User: The target is addiction module toxin RelE from Coriobacteriaceae.

Target sequence: MHRYEILATRRFEDDLDTALSWRLREVGRSSAARLYSTYLSKLDTLETFPLLGGRVEGSEYRCTAIGGYIAVYSVDEAARVVTLMRLFHMSADWRARLLADEIEDRPN

Starting antibody Fv, numbered sequentially along each chain: VH: QVQLVQSGAEVKKPGSSVKVSCKASGYSFRLKPIHWVRQAPGQGLEWMGEILAFLDETDYNQRFKGRVTITADESTSTAYMELSSLRSEDTAVYYCARPRGKLSKYFAIWGQGTLVTVSS VL: DIVMTQTPLSLSVTPGQPASISCRSSQSLVDDNGRNLLHWYLQKPGQSPQLLIYEASNRFSGVPDRFSGSGSGTDFTLKISRVEAEDVGVYYCMQGYTSPITFGQGTKLEIK

Computed backbone of the complex, before any changes:
């Protein structure tokens, strides 16, 4: 089984930092640590099963849940790279936000 | 790309302390652990500890019990390793290292190393 | 602490010939997901270590395909199918399974 490299855009890293910082500040350390652990576990899963997430209608992106958030990502099967694009709260109208934003496809 | 740039070489006397810095480029500094590894001249690699700045969590190799302190400054994206009560056997090159992409404990990115010489 | 034992400690190879390095751990390095948390590094003369193989068998980006890793549990092998002059240096295995992270003693590869 071939493993994919996981990269993240600057925008995704900002989204993740915002989510974790909010969780740490507003809920607590253990909640933030659980979200962080869930995120790491999802990265491990995506390395092996990059097509696990459902396709995002109207785009080439896929999405998968991480705690109370939706991670939007792309897959380059030829290069064996997953690129994490955005992280949205599940309650947000994230499909509309995704399609309205310019997506940076460059990893950090 | 992602780089780890360390402070310059130091010469120290026994009994003193040294603080080596490791400046990370990139937006993910606080969310990825920074590890410290040393190598005495002609010797192998020895892991000293790690820090995850986001949660201010450290883990130390017990061989250094109370002599090593690892800290991070998120505002400057810089990790520090301080080794106290220096002895001649602490003469070594000190490296910082971290993963790229995946946060597993394998080191894809290494600093250039900082030679610390403890003499006289 | 997990003890990592490499054999041989020194290897002298004629260019174009294969090389094989063994690494054994004092306990299993398999995690709950079946991954072997054993990694290989090369330290060329005067340089920082560089990652070659992660999780026993995965070549890191940019590593030539003449390098391969195998093994599971406690017994791991790094192979170089045809040694080249640029492969000179010290090879280390490392376990990332449990704290403290520990390395093998290193295997010095030289060109004969």
């Amino acid at each position: 089984m071939h493993r994919y490299e996981i990269l993240a855009t600057r925008r995704f890293e900002d989204d993740l930092d915002t989510a974790l910082s909010w969780r740490l500040r507003e809920v607590g350390r253990s909640s933030a640590a659980r979200l962080y652990s869930t995120y790491l576990s999802k990265l491990d899963t995506l390395e092996t099963f990059p097509l696990l997430g459902g396709r995002v209608e109207g785009s080439e992106y896929r999405c998968t849940a991480i705690g109370g958030y939706i991670a939007v990502y792309s897959v380059d099967e030829a290069a064996r790279v997953v690129t994490l694009m955005r992280l949205f709260h599940m309650s947000a109208d994230w499909r509309a936000r995704l399609l309205a934003d310019e997506i940076e496809d460059r990893p950090n | 790309q992602v780089q780890l740039v360390q402070s310059g070489a130091e010469v120290k006397k026994p009994g003193s302390s040294v603080k080596v810095s490791c400046k990370a480029s990139g937006y993910s500094f606080r969310l990825k652990p920074i590890h410290w590894v040393r190598q005495a001249p002609g010797q192998g690699l020895e892991w000293m500890g790690e820090i995850l700045a986001f949660l201010d969590e450290t883990d130390y190799n017990q061989r250094f019990k109370g002599r090593v302190t690892i800290t991070a400054d998120e505002s400057t994206s810089t990790a520090y390793m301080e080794l106290s009560s220096l002895r001649s056997e602490d003469t070594a090159v000190y490296y910082c290292a971290r993963p790229r992409g995946k946060l597993s404990k394998y080191f894809a990115i290494w600093g250039q190393g900082t030679l610390v010489t403890v003499s006289s | 602490d997990i003890v990592m034992t490499q054999t041989p400690l020194s290897l002298s190879v004629t260019p174009g010939q294969p090389a094989s390095i063994s690494c054994r751990s004092s306990q299993s390095l398999v995690d709950d997901n079946g991954r072997n948390l054993l990694h290989w590094y090369l330290q060329k003369p005067g340089q920082s270590p560089q990652l070659l193989i992660y999780e026993a068998s995965n070549r890191f980006s940019g590593v030539p395909d003449r390098f391969s890793g195998s093994g599971s549990g406690t017994d791991f092998t790094l192979k170089i199918s045809r040694v080249e002059a640029e492969d000179v240096g010290v090879y280390y295995c490392m376990q990332g399974y449990t704290s403290p992270i520990t390395f093998g003693q290193g295997t010095k590869l030289e060109i004969k």

Advisor: Every structure and binding outcome here comes from computation rather than measurement.

User: The first design changes heavy arginine 30 to tyrosine and heavy leucine 31 to tyrosine. Arg30 forms a salt bridge with target Asp17 and a hydrogen bond with Ser21. Leu31 rests against target Leu16, Asp17 and Leu20, with a backbone hydrogen bond to Tyr36. Describe the change in predicted affinity.

Advisor: Predicted affinity falls sharply, so the starting design remains the current lead. The variant has no reliable pose from which to read contacts. Losing a charge pair while crowding bulky rings against a helix could explain the drop, but the replacements cannot be judged separately.

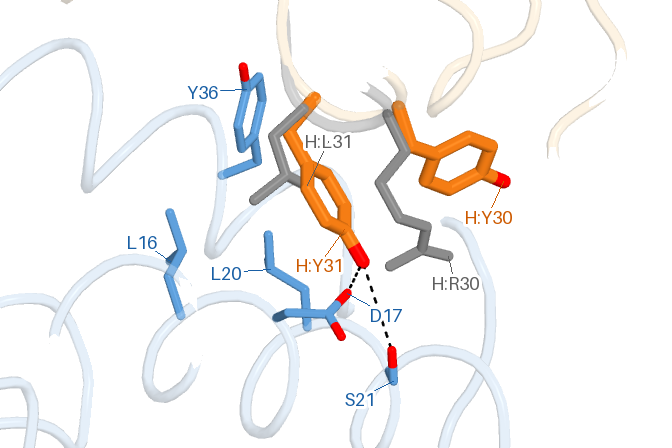
Heavy arginine 30 to tyrosine and leucine 31 to tyrosine, with old side chains gray, new ones orange, and target Leu16, Asp17, Leu20, Ser21 and Tyr36 blue. In every panel, a dashed line is a polar contact in that particular model; only those that persist from model to model count as bonds in the text.

User: Heavy Tyr27 lies against target Arg10 and Glu13, and heavy Phe54 against target Leu20 and Ala32. Does changing tyrosine 27 to phenylalanine and phenylalanine 54 to tryptophan damage the interface?

Advisor: Yes, binding is predicted to suffer, and neither replacement is kept. The new pose is uncertain. Tryptophan may be too large for the space beside target Leu20, though the hydroxyl lost at heavy position 27 could also matter.

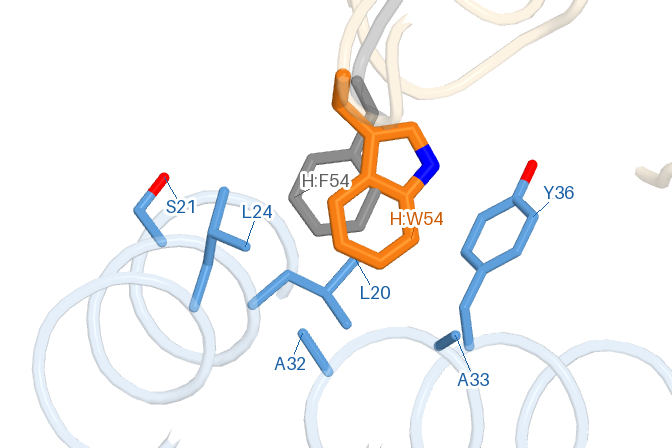
Heavy phenylalanine 54 to tryptophan, near target Leu20, Leu24, Ala32 and Tyr36.

User: The next design changes only heavy phenylalanine 54 to isoleucine, at that same CDR-H2 contact with target Leu20 and Ala32. True or false: relative to the current lead, this favors binding.

Advisor: True, predicted binding improves, and this becomes the current lead. Ile54 nestles against target Leu20 and Asp17, while heavy Leu55 picks up target Ala32 and heavy Leu31 reaches target Glu13. A smaller, branched hydrophobic side chain probably lets the neighboring residues settle closer to the helices.

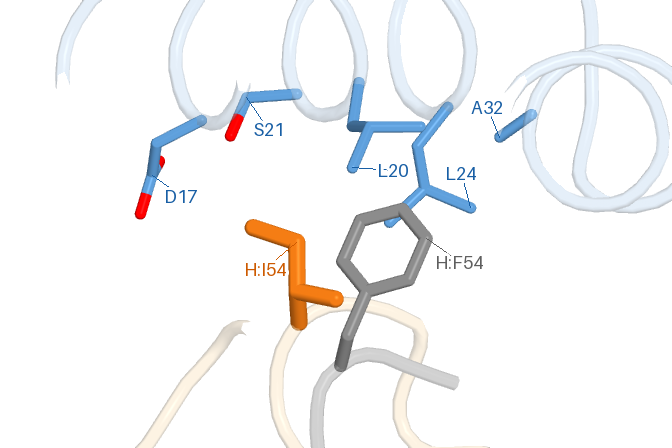
Heavy phenylalanine 54 to isoleucine, near target Asp17, Leu20 and Ala32.

User: Heavy Ser28 only grazes target Glu13, and heavy Glu57 just brushes target Arg29 and Ala33. What is your verdict on serine 28 to aspartate with glutamate 57 to isoleucine: a help, a hindrance, or neither?

Advisor: A large hindrance to predicted binding, so both are dropped. No dependable pose emerges. Aspartate might be repelled by target Glu13 and Asp17, and removing the glutamate might cost some attraction to target Arg29, but either could be responsible.

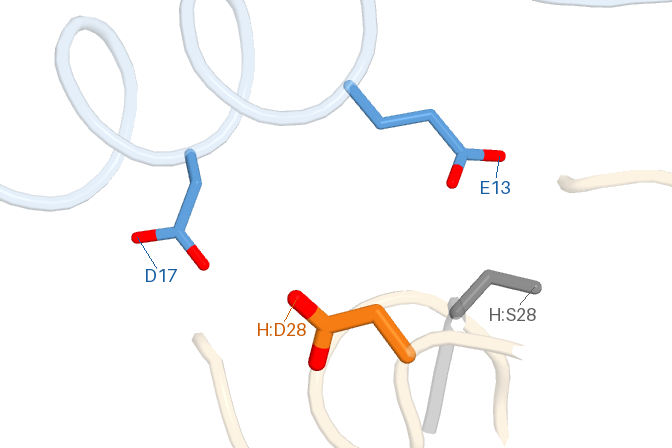
Heavy serine 28 to aspartate, laid onto the earlier design's pose beside target Glu13 and Asp17.

User: Heavy Lys102, in CDR-H3, forms salt bridges with target Asp44 and Glu47 but sits near the similarly charged target Arg3. How does lysine 102 to proline look for binding?

Advisor: Unremarkable, with predicted binding about the same, so the current lead stays. Pro102 sits against target Tyr39, Leu40 and Leu43. Heavy Leu103 gains target Leu43 and light Asn33 hydrogen-bonds to target Asp44, while heavy Leu31 loses target Asp17. The new nonpolar contacts seem to roughly repay the lost salt bridges.

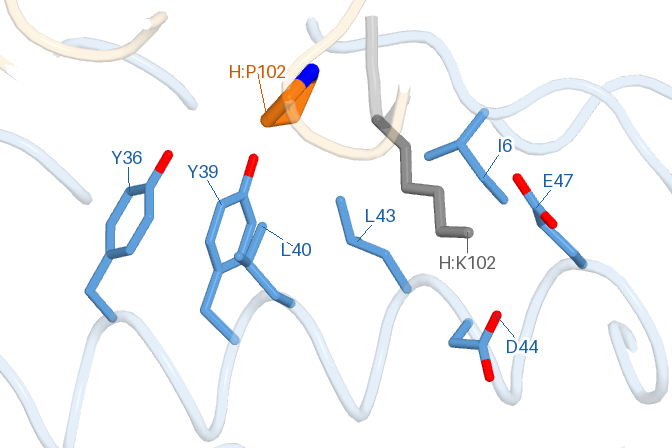
Heavy lysine 102 to proline, near target Tyr39, Leu40, Leu43, Asp44 and Glu47.

User: Heavy Lys32, in CDR-H1, makes only glancing contact with target Glu13 and Tyr36. Describe the change in predicted affinity from lysine 32 to tyrosine.

Advisor: Predicted affinity holds steady, and the current lead is unchanged. Tyr32 and heavy Ser28 now hydrogen-bond to target Glu13. Heavy Lys102 also pairs with Glu13, giving up its salt bridge to target Glu47, so gains and losses may cancel.

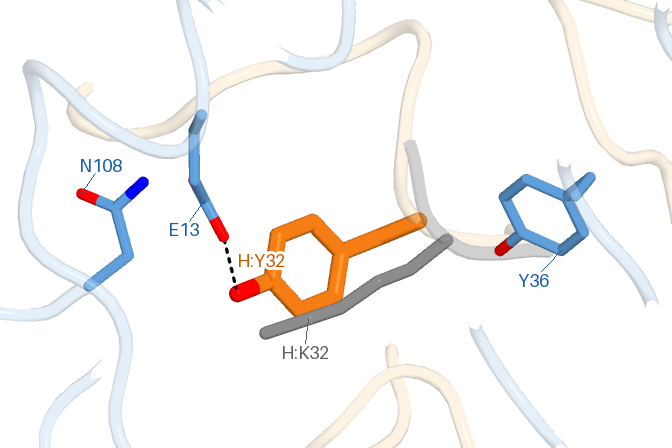
Heavy lysine 32 to tyrosine, near target Glu13 and Tyr36.

User: Heavy Gly101 scarcely reaches target Ile6. Can you tell me whether glycine 101 to serine damages the interface?

Advisor: No, binding is expected to hold, though the replacement is not carried forward. Serine makes the same marginal contact, suggesting there is room for a small side chain but little for it to engage.

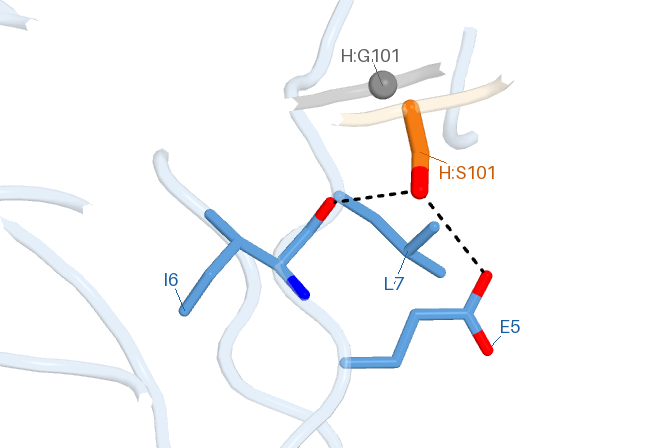
Heavy glycine 101 to serine, near target Glu5, Ile6 and Leu7.

User: Heavy Leu31 now touches target Glu13, Leu16 and Asp17 and keeps its backbone bond to Tyr36, while heavy Ile54 touches target Asp17 and Leu20. True or false: leucine 31 to phenylalanine with isoleucine 54 to leucine favors binding.

Advisor: False; it is predicted to disfavor binding strongly, and the current lead stands. The variant cannot be placed with confidence. Both designs with a ring at heavy position 31 fare badly, which suggests a tight space, but each carries a second replacement that could share the blame.

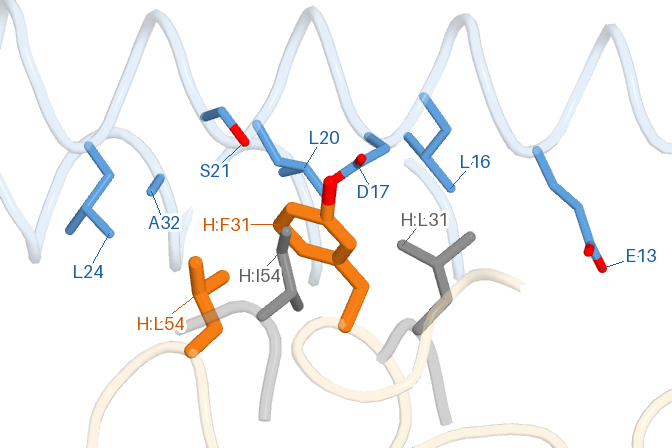
Heavy leucine 31 to phenylalanine and isoleucine 54 to leucine, near target Glu13, Leu16, Asp17 and Leu20.

User: In the current lead, heavy Tyr27 leans on target Arg10, Glu13 and Asn108 and hydrogen-bonds to Asp14. Is tyrosine 27 to tryptophan a help, a hindrance, or neither?

Advisor: Neither, really, by the predictions, so tyrosine stays. Trp27 retains only the contact with target Arg10, which suggests that the tyrosine's other interactions contribute little.

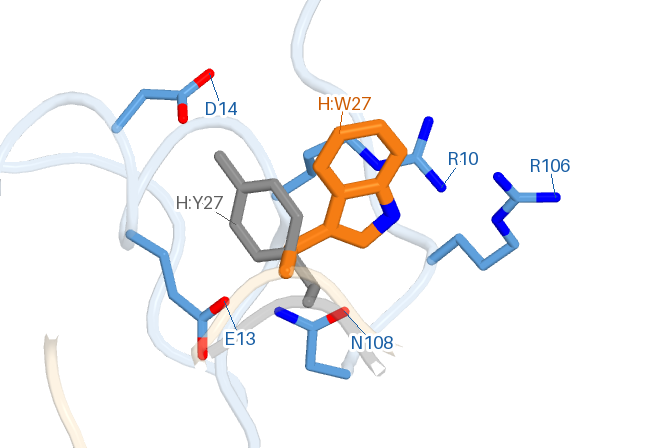
Heavy tyrosine 27 to tryptophan, near target Arg10, Glu13, Asp14 and Asn108.

User: Light Arg35, in CDR-L1, lies against target Arg3 and Asp44, bonds to the Asp44 backbone and forms a salt bridge with Glu47. Heavy Ser28 still skims target Glu13. How does light arginine 35 to glutamine with heavy serine 28 to arginine look?

Advisor: Poor; predicted binding deteriorates, and neither is kept. Heavy Arg28 contacts target Glu13 and pairs with Asp14, and heavy Leu103 gains target Ser41, but light Gln35 is left with just a hydrogen bond to target Arg3. Losing the hold on target Asp44 and Glu47 may outweigh the gains, although neither replacement is tested alone.

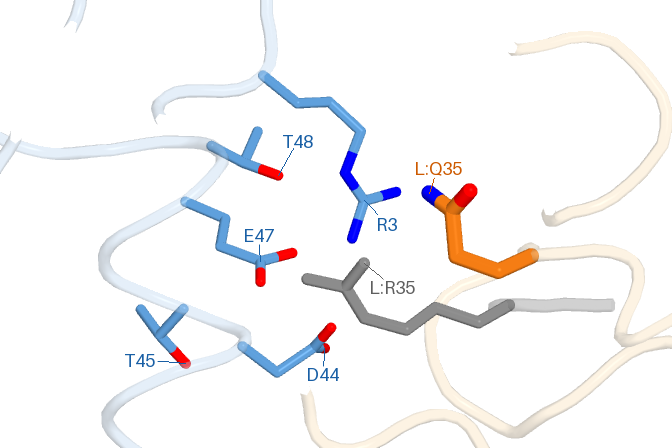
Light arginine 35 to glutamine, near target Arg3, Asp44 and Glu47.

User: Heavy Arg30 retains its salt bridge to target Asp17 and hydrogen bond to Ser21. Describe the change in predicted affinity from arginine 30 to asparagine.

Advisor: Predicted affinity falls, so arginine stays. Asn30 hydrogen-bonds to target Asp17 but no longer reaches Ser21, and heavy Ile54 loses its contact with Asp17. This site appears to need arginine's length and positive charge, consistent with the earlier design carrying tyrosine here.

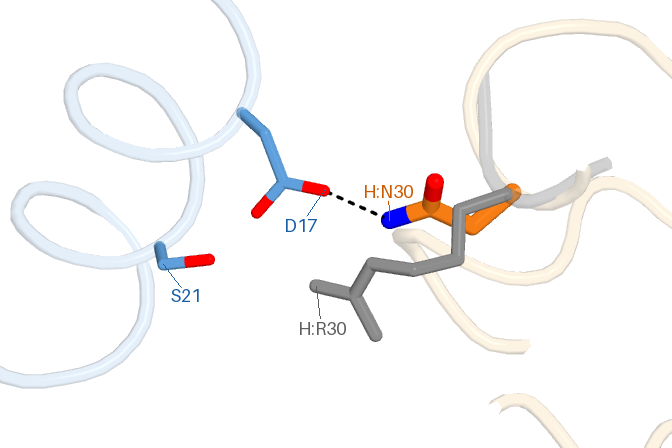
Heavy arginine 30 to asparagine, near target Asp17 and Ser21.

User: Heavy Leu103 touches target Tyr36 and Leu40 in the starting design but has no consistent partner in the current lead. Heavy Lys32 only brushes target Glu13 and Tyr36. Does leucine 103 to asparagine with lysine 32 to tyrosine damage the interface?

Advisor: No, predicted binding benefits greatly, and this becomes the current lead. Asn103 fits against target Leu40 and Leu43 and hydrogen-bonds to Asp44 and Glu47. Heavy Tyr32 and Ser28 bond to target Glu13, while heavy Lys102 leaves target Glu47 and Arg3 for Glu13 and Tyr39.

Since Tyr32 alone changes little, Asn103 appears to make the difference, possibly with its help. The amide can donate hydrogen bonds to the acidic patch, perhaps making up for the lysine's move.

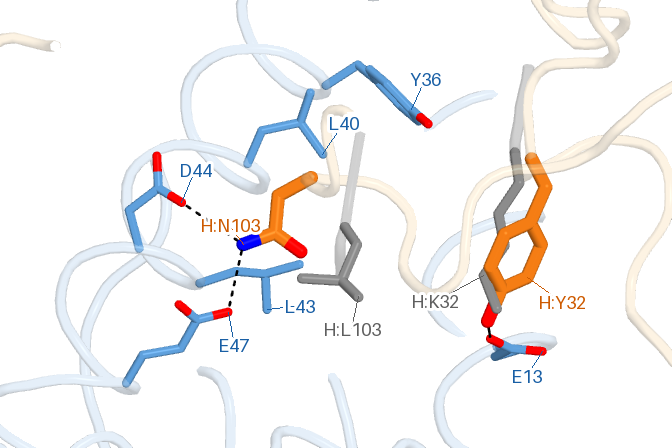
Heavy leucine 103 to asparagine and lysine 32 to tyrosine, near target Glu13, Leu40, Leu43, Asp44 and Glu47.

User: Heavy Lys102 now has a salt bridge to target Glu13 and a hydrogen bond to Tyr39. True or false: relative to this lead, lysine 102 to proline favors binding.

Advisor: True, modelled binding improves, making this the current lead. Pro102 again meets target Tyr39, Leu40 and Leu43. Light Arg35 gains a hydrogen bond to target Thr48, although light Glu55 comes near the like-charged target Glu47 and heavy Leu31 loses target Asp17.

The same replacement is neutral beside heavy Leu103. With Asn103 serving the acidic patch, the lysine is probably cheaper to lose, so proline's nonpolar contacts become a net gain.

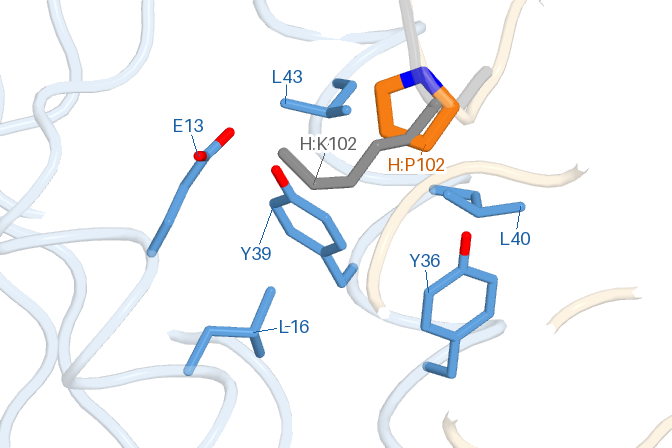
Heavy lysine 102 to proline, near target Glu13, Tyr39, Leu40 and Leu43.

User: Heavy Ser28 now touches target Glu13 and hydrogen-bonds to it. What is your verdict on serine 28 to alanine: a help, a hindrance, or neither?

Advisor: Neither, as predicted binding hardly moves, and serine is retained. Ala28 still touches Glu13 without the hydrogen bond, so that bond probably adds little.

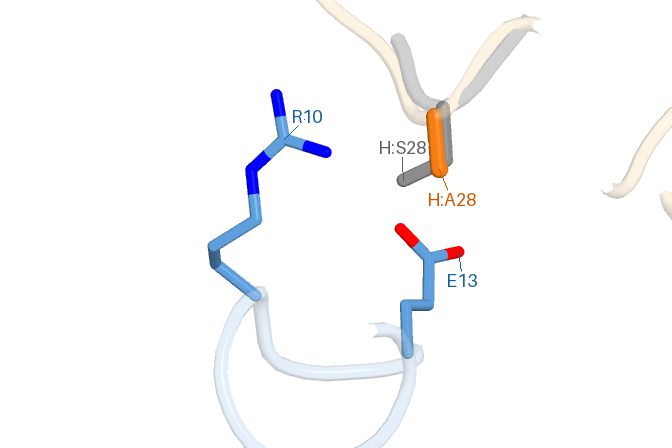
Heavy serine 28 to alanine, near target Arg10 and Glu13.

User: At that same contact with target Glu13, how does heavy serine 28 to tyrosine look?

Advisor: Unremarkable, with computed binding essentially unchanged, so the current lead stays. Tyr28 spreads over target Arg10, Glu13, Asp14 and Asp17, hydrogen-bonding to the aspartates, and heavy Leu55 gains target Leu24. The richer contacts do not explain the flat outcome, though pulling water off charged groups may offset them.

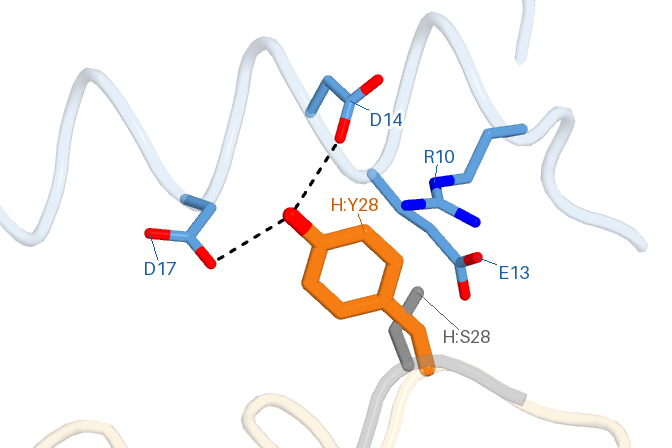
Heavy serine 28 to tyrosine, near target Arg10, Glu13, Asp14 and Asp17.

User: Heavy Asn103 rests on target Leu40 and Leu43 and hydrogen-bonds to Asp44 and Glu47. Describe the change in predicted affinity from asparagine 103 to methionine.

Advisor: Predicted affinity falls steeply, so asparagine stays. Met103 touches target Leu40, Leu43 and Asp44 but makes no hydrogen bonds to them. Light Arg35 loses its bonds to target Thr48 and the Asp44 backbone, although light Asn33 gains one to Asp44. As with leucine here, a nonpolar side chain seems unable to satisfy the acidic patch.

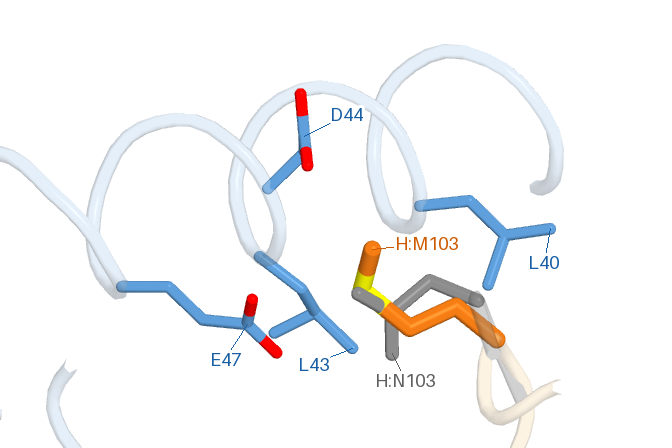
Heavy asparagine 103 to methionine, near target Leu40, Leu43, Asp44 and Glu47.

User: Which design ranks best overall?

Advisor: The one carrying heavy lysine 32 to tyrosine, phenylalanine 54 to isoleucine, lysine 102 to proline and leucine 103 to asparagine, with the light chain unchanged. Its predicted binding is far better than the starting design's, and its interface is modelled with confidence.

Its sequence: VH: QVQLVQSGAEVKKPGSSVKVSCKASGYSFRLYPIHWVRQAPGQGLEWMGEILAILDETDYNQRFKGRVTITADESTSTAYMELSSLRSEDTAVYYCARPRGPNSKYFAIWGQGTLVTVSS VL: DIVMTQTPLSLSVTPGQPASISCRSSQSLVDDNGRNLLHWYLQKPGQSPQLLIYEASNRFSGVPDRFSGSGSGTDFTLKISRVEAEDVGVYYCMQGYTSPITFGQGTKLEIK

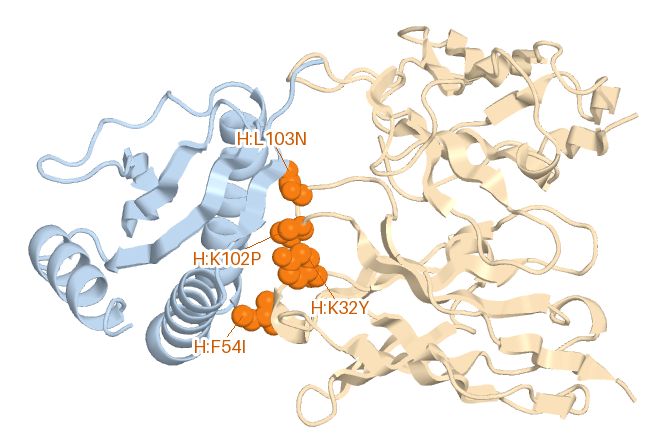
The whole final complex, with the target pale blue, the binder pale orange and the side chains that differ from the start as orange spheres.

User: What does this target want from a binder?

Advisor: At target Asp44 and Glu47, the predictions favor a compact hydrogen-bond donor, heavy Asn103, with positively charged light Arg35 alongside. Once those are in place, they favor heavy Pro102 against target Tyr39, Leu40 and Leu43. Along the helix from target Glu13 to Ser21, they favor a long, positive side chain at heavy 30 and moderately sized aliphatic ones, leucine at heavy 31 and isoleucine at heavy 54.

Heavy Tyr32 bonds to target Glu13 but brings no predicted gain alone. Heavy Leu52 and Leu55 cover target Tyr36, and light Glu55 pairs with target Arg3, though none of these is varied. Heavy positions 27, 28 and 101 tolerate the single replacements tried without benefiting.

The predictions argue against nonpolar residues at heavy 103 and a short, neutral one at heavy 30. Less certainly, because the evidence comes from paired replacements, they also disfavor rings at heavy 31, tryptophan at heavy 54, aspartate at heavy 28 together with isoleucine at heavy 57, and removing the charge at light 35.